Scientist: Which surface does this 82-residue minibinder cover on its target, a 3-hydroxyacyl-[acyl-carrier-protein] dehydratase from Cytophagales?

The target sequence: MLLDNFYSITKKELSAGAGTAVIAINAEHKILQGHFPGQPVVPGVCMMQIVRELTEMAVSKKLRIIEGDNLKFLSIIDPRQNSEIEVTLTTKEENDTYIVTATLFAGATIFFKFKGTLQAI

The starting binder: MSEEDIKKVMQALSLFSDKVFLSQIPKEEIEKLREALKNGEKTVFEVKVIVGGATFNIEMDLSPAAIEFLLALIEKHEEENQ

Colleague: It covers a strand edge and a neighbouring, largely hydrophobic patch. The binder's second strand pairs through backbone hydrogen bonds with target Gly68, Leu71 and Phe73, while its first helix lies across target Phe36, Gly44, Met48, Phe73 and Ile76. All structures and binding outcomes here are computed, not measured.

Scientist: The starting design is our incumbent, the best so far. After binder mutations L15Y, T55Q and N57F, does binding go down?

Colleague: Yes, predicted binding goes down. Binder Leu15 originally fits against target Gly44, Met48 and Phe73, where tyrosine may be too large. On the pairing strand, Phe57 lacks asparagine's means of hydrogen bonding to the target's Asp69 backbone. No reliable pose emerges, so these explanations are tentative.

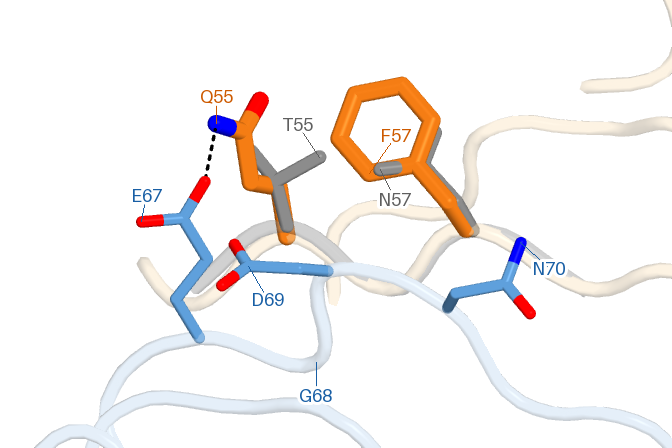
N57F and T55Q beside target Glu67 to Asn70, with old side chains gray, new ones orange and target residues blue. Only one of the repeated predictions is pictured each time, with dashes for its possible hydrogen bonds; the text goes by what most predictions agree on, which may be fewer bonds.

Scientist: Should K7Y, A54L, F56H and N57H be considered a gain-of-binding combination?

Colleague: No, it is predicted to lose binding. Binder Tyr7 adds target Val41 and the strands stay paired, but His56 only grazes the hydrophobic area where Phe56 meets target Met48, Ile65 and Leu71. A polar ring probably suits that spot poorly.

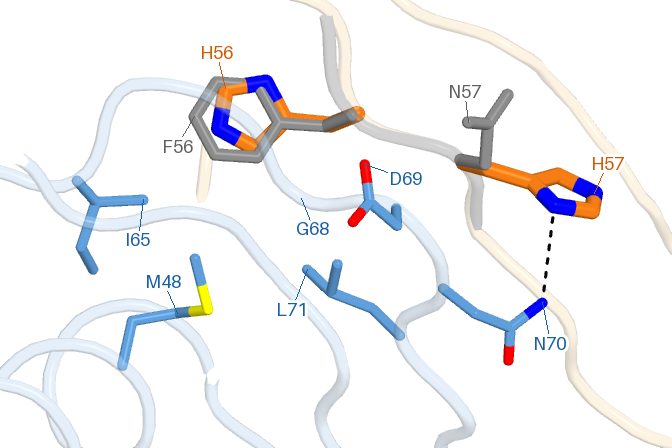
N57H and F56H with target Met48, Ile65, Asn70 and Leu71.

Scientist: Do E4P, K7S, A54G and F56L improve affinity?

Colleague: No, predicted affinity drops. Binder Ser7 cannot reach target Phe36 and Gln39, and Pro4, Gly54 and Leu56 make only glancing contact. Shorter side chains seem to thin the interface along both helix and strand.

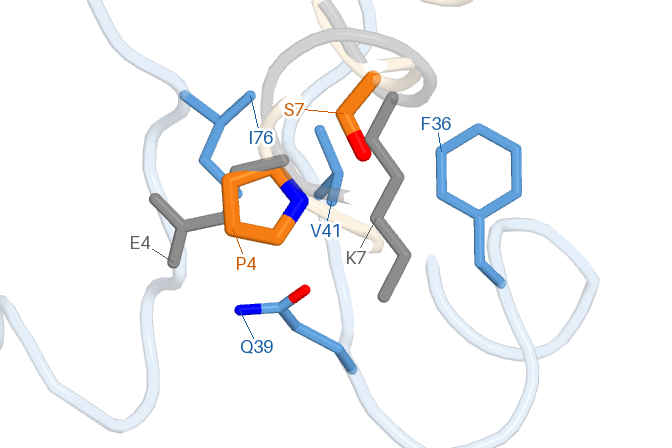
K7S and E4P with target Phe36, Gln39, Val41 and Ile76.

Scientist: Pick the word for binding with K8D, A12G, L15F and M60R: stronger or weaker?

Colleague: Weaker, by prediction, and with no dependable pose. All four original residues touch target Phe73. New charges may sit badly around that ring, and glycine may loosen the binder's helix.

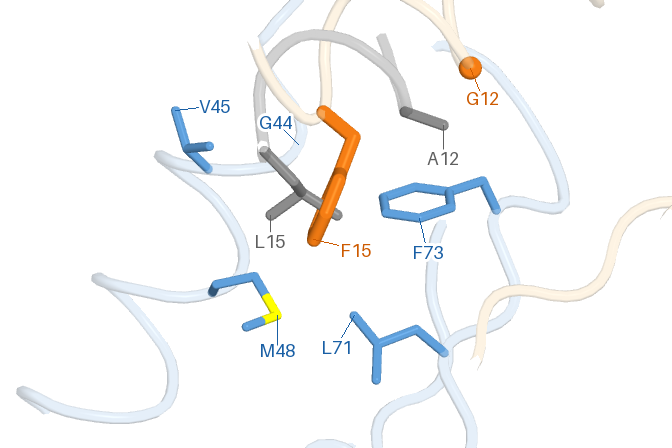
L15F and A12G with target Gly44, Met48 and Phe73.

Scientist: After Q11A, T43Y and V47E, does binding go down?

Colleague: No, predicted binding stays about level, so the incumbent remains. Binder Ala11 gives up glutamine's packing against target Val41, Pro43, Met47 and Phe73 but keeps the backbone bond to Gly44, suggesting that the long side chain is dispensable. The other mutations, on the first strand, have no lasting target contact.

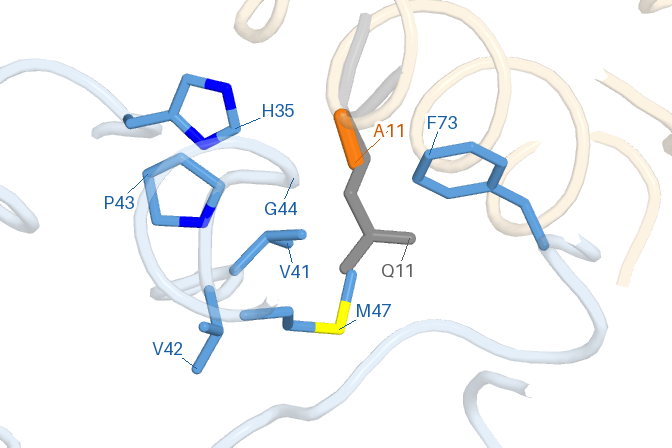
Q11A with target Val41 to Gly44, Met47 and Phe73.

Scientist: Do A12L, A54K, F56H and E59D make a gain-of-binding variant?

Colleague: No, the predicted loss is large, and the binder's placement is uncertain. Binder Leu12 might crowd target Phe73, while Lys54 and His56 bring polarity toward target Ile66 and Ile65. Asp59 also shortens a binder side chain that rests on target Lys72.

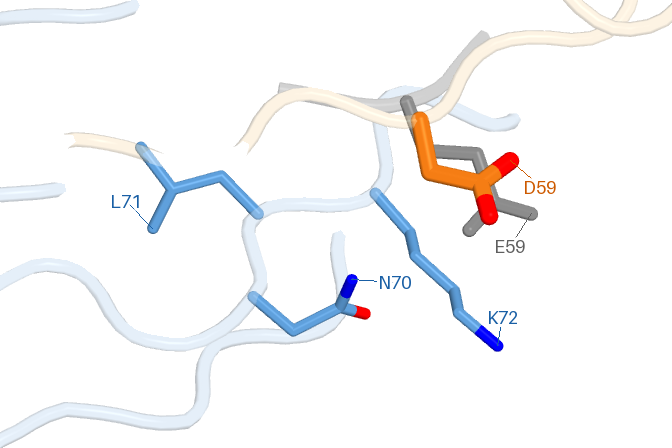
E59D with target Asn70, Leu71 and Lys72.

Scientist: Tell me whether K7A, F56I and E59A improve affinity.

Colleague: No, modelled affinity drops. These trim binder side chains that cover target Phe36, Ile65 and Lys72, respectively. Lost packing is plausible, though there is no trustworthy pose to confirm it.

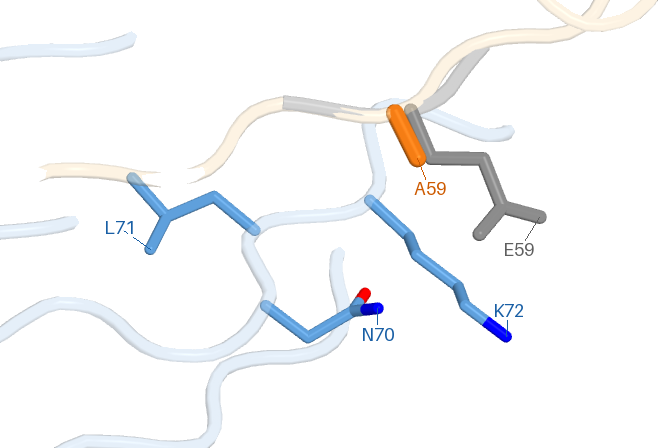
E59A with target Asn70, Leu71 and Lys72.

Scientist: Stronger or weaker with E4F, K7E, K8E and I58V?

Colleague: Weaker, in the prediction. Binder Glu7 loses target Phe36 and Gln39, Glu8 trades packing on target Phe73 and Leu74 for a hydrogen bond to the Ser75 backbone, and Val58 loses target Leu71. The helix also sheds contact with target Pro43, so it may sit less snugly.

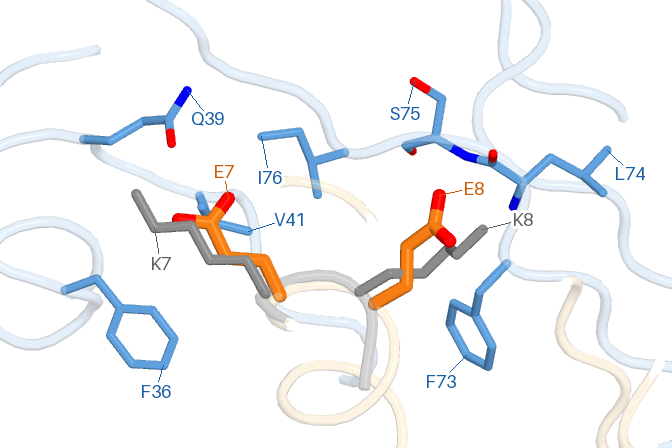
K7E and K8E with target Phe36, Gln39 and Phe73 to Ile76.

Scientist: After K7L, P26S, K48Q and A54V, does binding go down?

Colleague: No, predicted binding goes up instead, and this becomes the incumbent. Binder Leu7 forgoes lysine's hydrogen bond to target Gln39 but keeps its packing and adds Val41. Binder Val54 still meets target Ile66, while Ser26 and Gln48 stay off the interface. Better hydrophobic fit may help, but no mutation is isolated.

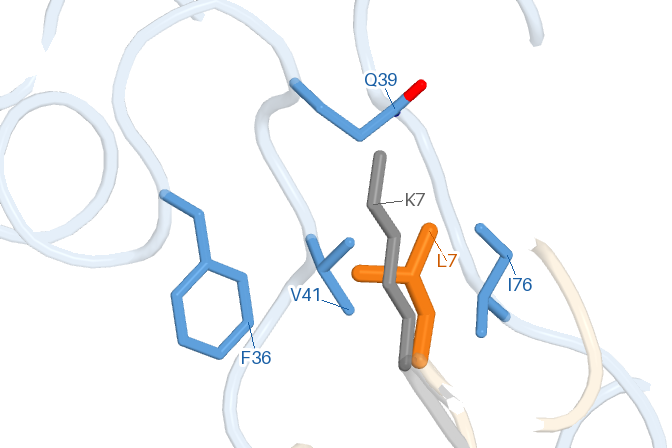
K7L with target Phe36, Gln39, Val41 and Ile76.

Scientist: On that incumbent, should L7I, S14L, L15I and F56W count as a gain?

Colleague: No, they lose predicted binding. Binder Trp56 reaches more of the target, including Met48, but helix positions 7, 14 and 15 all disengage. Leucine cannot replace binder Ser14's hydrogen bonds to the backbone of target Gly44 and Val45, which may contribute.

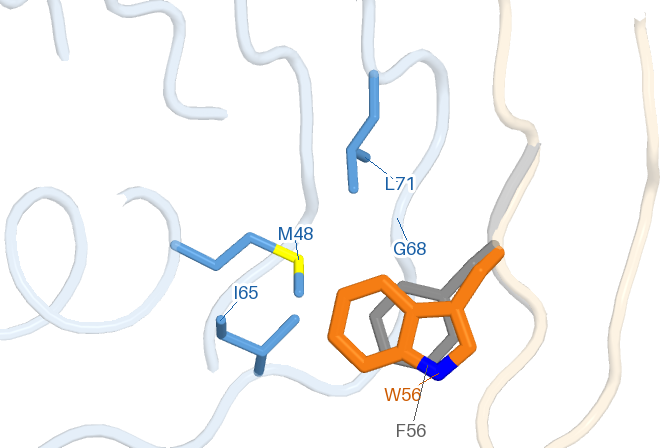
F56W with target Met48, Ile65, Gly68 and Leu71.

Scientist: Does affinity improve with A12F, L15A, F56V and E59D?

Colleague: No, computed affinity drops sharply. Binder Ala15 loses target Met48 and Phe73, Val56 loses target Ile65, and Asp59 loses target Lys72. The strands stay paired, so backbone bonds apparently cannot compensate for underfilled packing.

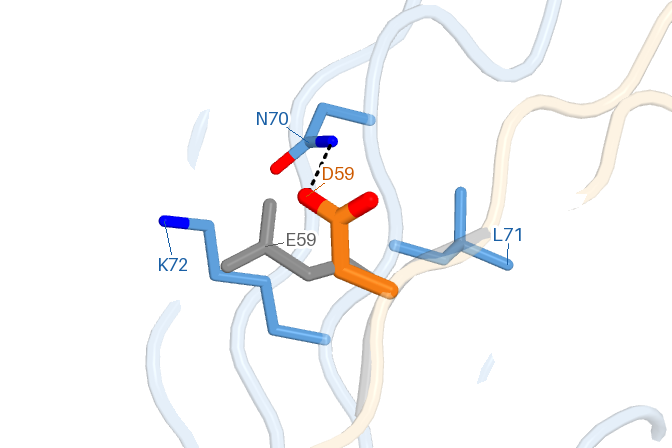
E59D beside target Asn70 to Lys72.

Scientist: Which word fits Q11I, L15V and I58W: stronger or weaker?

Colleague: Much weaker, as modelled. Binder Trp58 keeps its target partners, but Ile11 loses the hydrogen bonds to target Val42 and Gly44, and Val15 leaves target Phe73. Both new helix residues branch near the backbone, which may disturb how the helix seats.

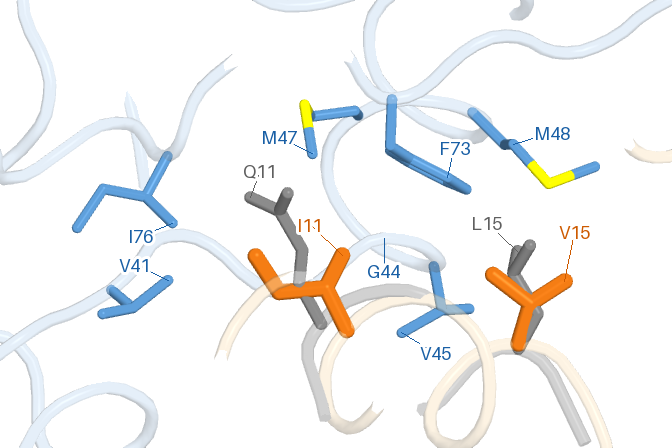
Q11I and L15V with target Val41, Gly44, Met48 and Phe73.

Scientist: After K8I, A12L, T55Y and E59R, does binding go down?

Colleague: Yes, predicted binding falls steeply. Binder Arg59 keeps its backbone bond to target Leu71 but loses Asn70, Lys72 and Phe73, perhaps through repulsion from that lysine. The helix could share the blame, since binder Ile8 leaves target Leu74 and Gln11 loses its bond to target Gly44.

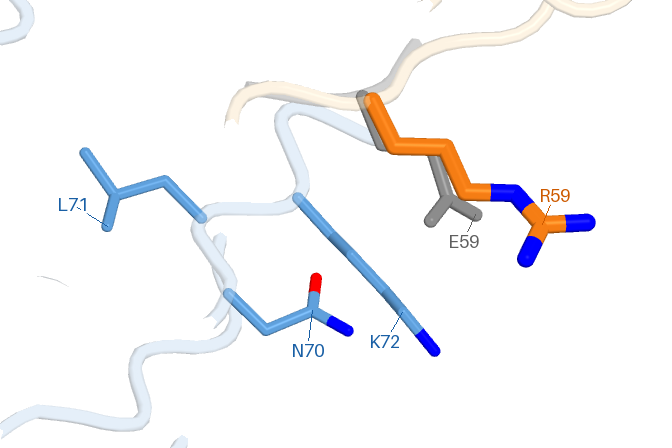
E59R with target Asn70, Leu71 and Lys72.

Scientist: Is the trial with S14Y, T55S and E59Y a gain of binding?

Colleague: No, it is a predicted loss. Strand pairing survives, but binder Tyr59 loses the hydrogen bond to target Asn70 and contact with Lys72. Binder Tyr14 touches target His35 instead of bonding to Gly44 and Val45, probably because it is too big for serine's niche.

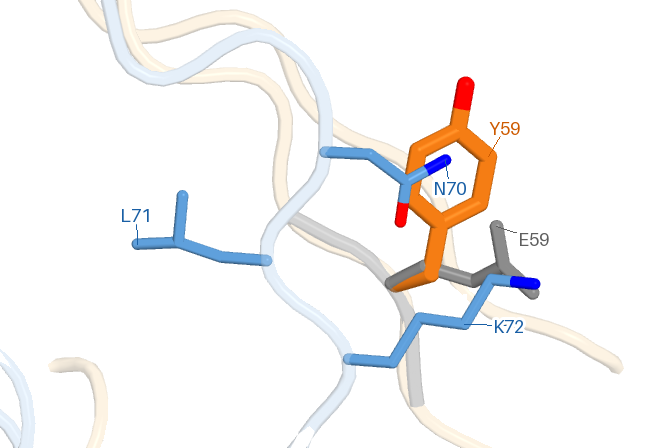
E59Y with target Asn70, Leu71 and Lys72.

Scientist: Do L7K, Q11A and V54A improve affinity?

Colleague: No, expected affinity is roughly steady, and the incumbent stays. Binder Lys7 regains its hydrogen bond to target Gln39, and Ala11 again holds target Gly44. Reverting positions 7 and 54 costs little here, which cautions against crediting them alone for the earlier gain.

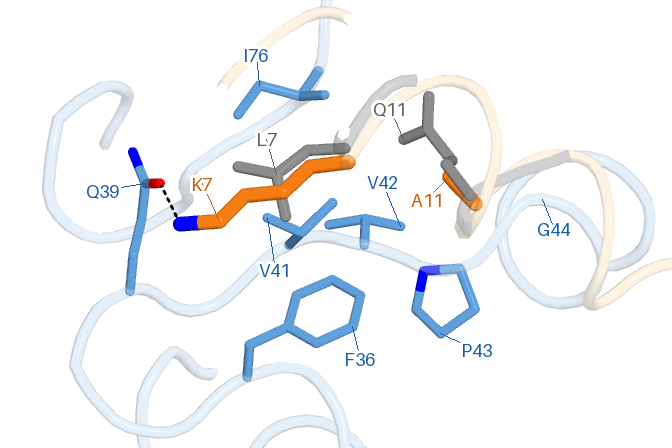
Q11A and L7K with target Phe36, Gln39, Val41 and Gly44.

Scientist: Stronger or weaker with S2P, K19E and A72S?

Colleague: Much stronger, by prediction, making this the incumbent. These sit in the binder's opening loop, second helix and fourth helix, with no persistent target contact before or after. Binder Gln11 exchanges target Pro43 for Ile76, but the contacts don't explain so large a gain.

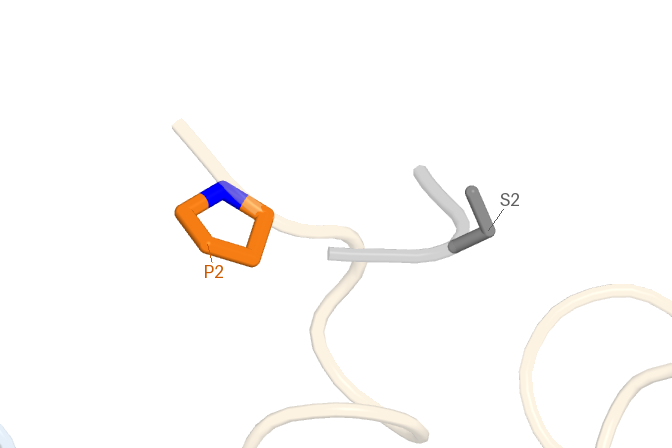
S2P, with the old binder laid onto the new pose and no target residue near enough to draw.

Scientist: From there, does binding go down after M1H, K8T, S14N and T55M?

Colleague: Yes, predicted binding goes far down. Binder His1 loses target Gln39, Thr8 loses the bond to target Leu74's backbone, and Asn14 bonds to target His35 instead of Gly44 and Val45. Binder Met55 preserves strand pairing, so the trouble probably lies along the helix.

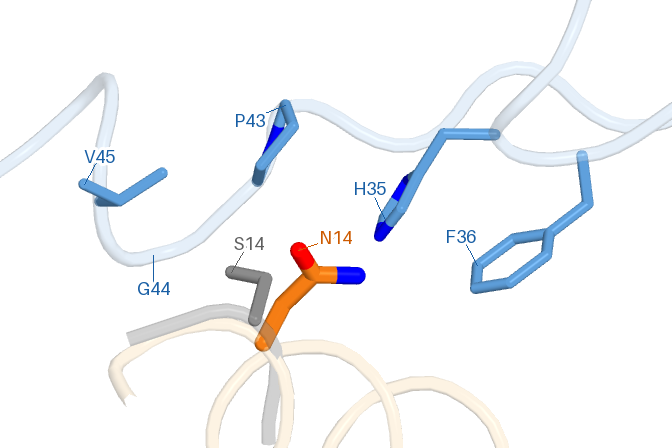
S14N with target His35, Phe36 and Pro43 to Val45.

Scientist: Should D5E, V20T and V51N be considered a gain?

Colleague: No, they lose modelled binding. None of these positions steadily touches the target, yet binder Glu4 and Lys8 lose their bonds to the backbone of target Ile76 and Leu74. Polar replacements for valine in the second helix and first strand might unsettle the binder's fold.

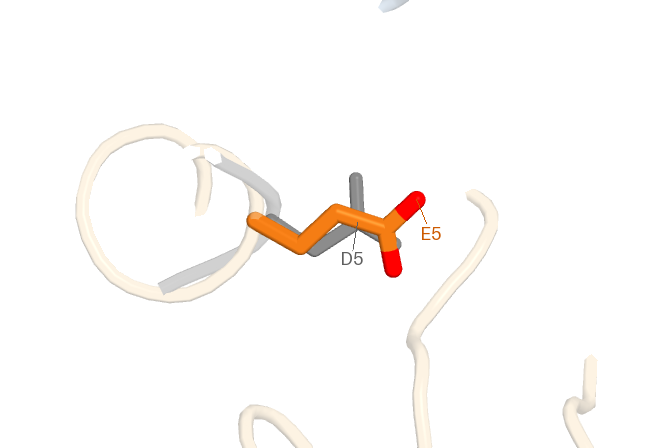
D5E, with no target residue near enough to draw.

Scientist: Which design is best overall?

Colleague: The one carrying K7L, P26S, K48Q and A54V, plus S2P, K19E and A72S. It is predicted to bind far better than the start, with a confidently modelled interface.

Its sequence: MPEEDILKVMQALSLFSDEVFLSQISKEEIEKLREALKNGEKTVFEVQVIVGGVTFNIEMDLSPAAIEFLLSLIEKHEEENQ

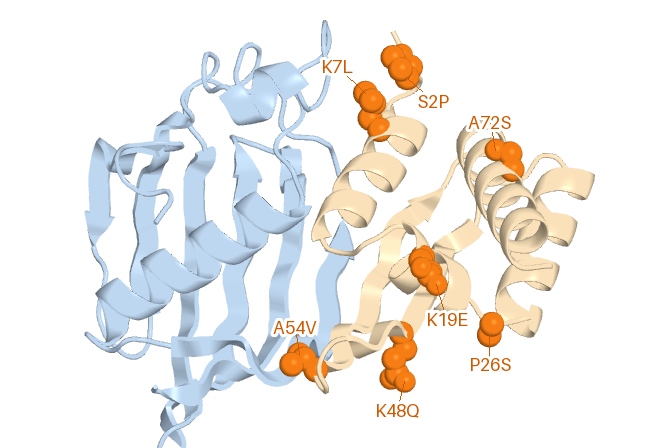
The final complex, with the target pale blue, the binder pale orange and side chains that differ from the start as orange spheres.

Scientist: So what does this target want from a binder?

Colleague: The predictions favor a strand paired along target Gly68 to Phe73, with a helix seated beside it. On the binder's strand, they favor hydrophobic Val54, Phe56, Ile58 and Met60, with Asn57 bonding to target Asp69 and Glu59 reaching target Asn70 and Lys72.

On the binder's helix, they favor leucine or lysine at 7, lysine at 8, small Ala12 against target Phe73, and Leu15 against target Met48. Binder Ser14 supplies a compact hydroxyl for the backbone of target Gly44 and Val45, while position 11 accepts glutamine or alanine, both keeping the backbone bond to Gly44.

These preferences are inferred from grouped mutations, and positions away from the interface matter too. The predictions argue against enlarging binder positions 12 and 14, replacing Leu15 or Glu59, and making Phe56 smaller or polar.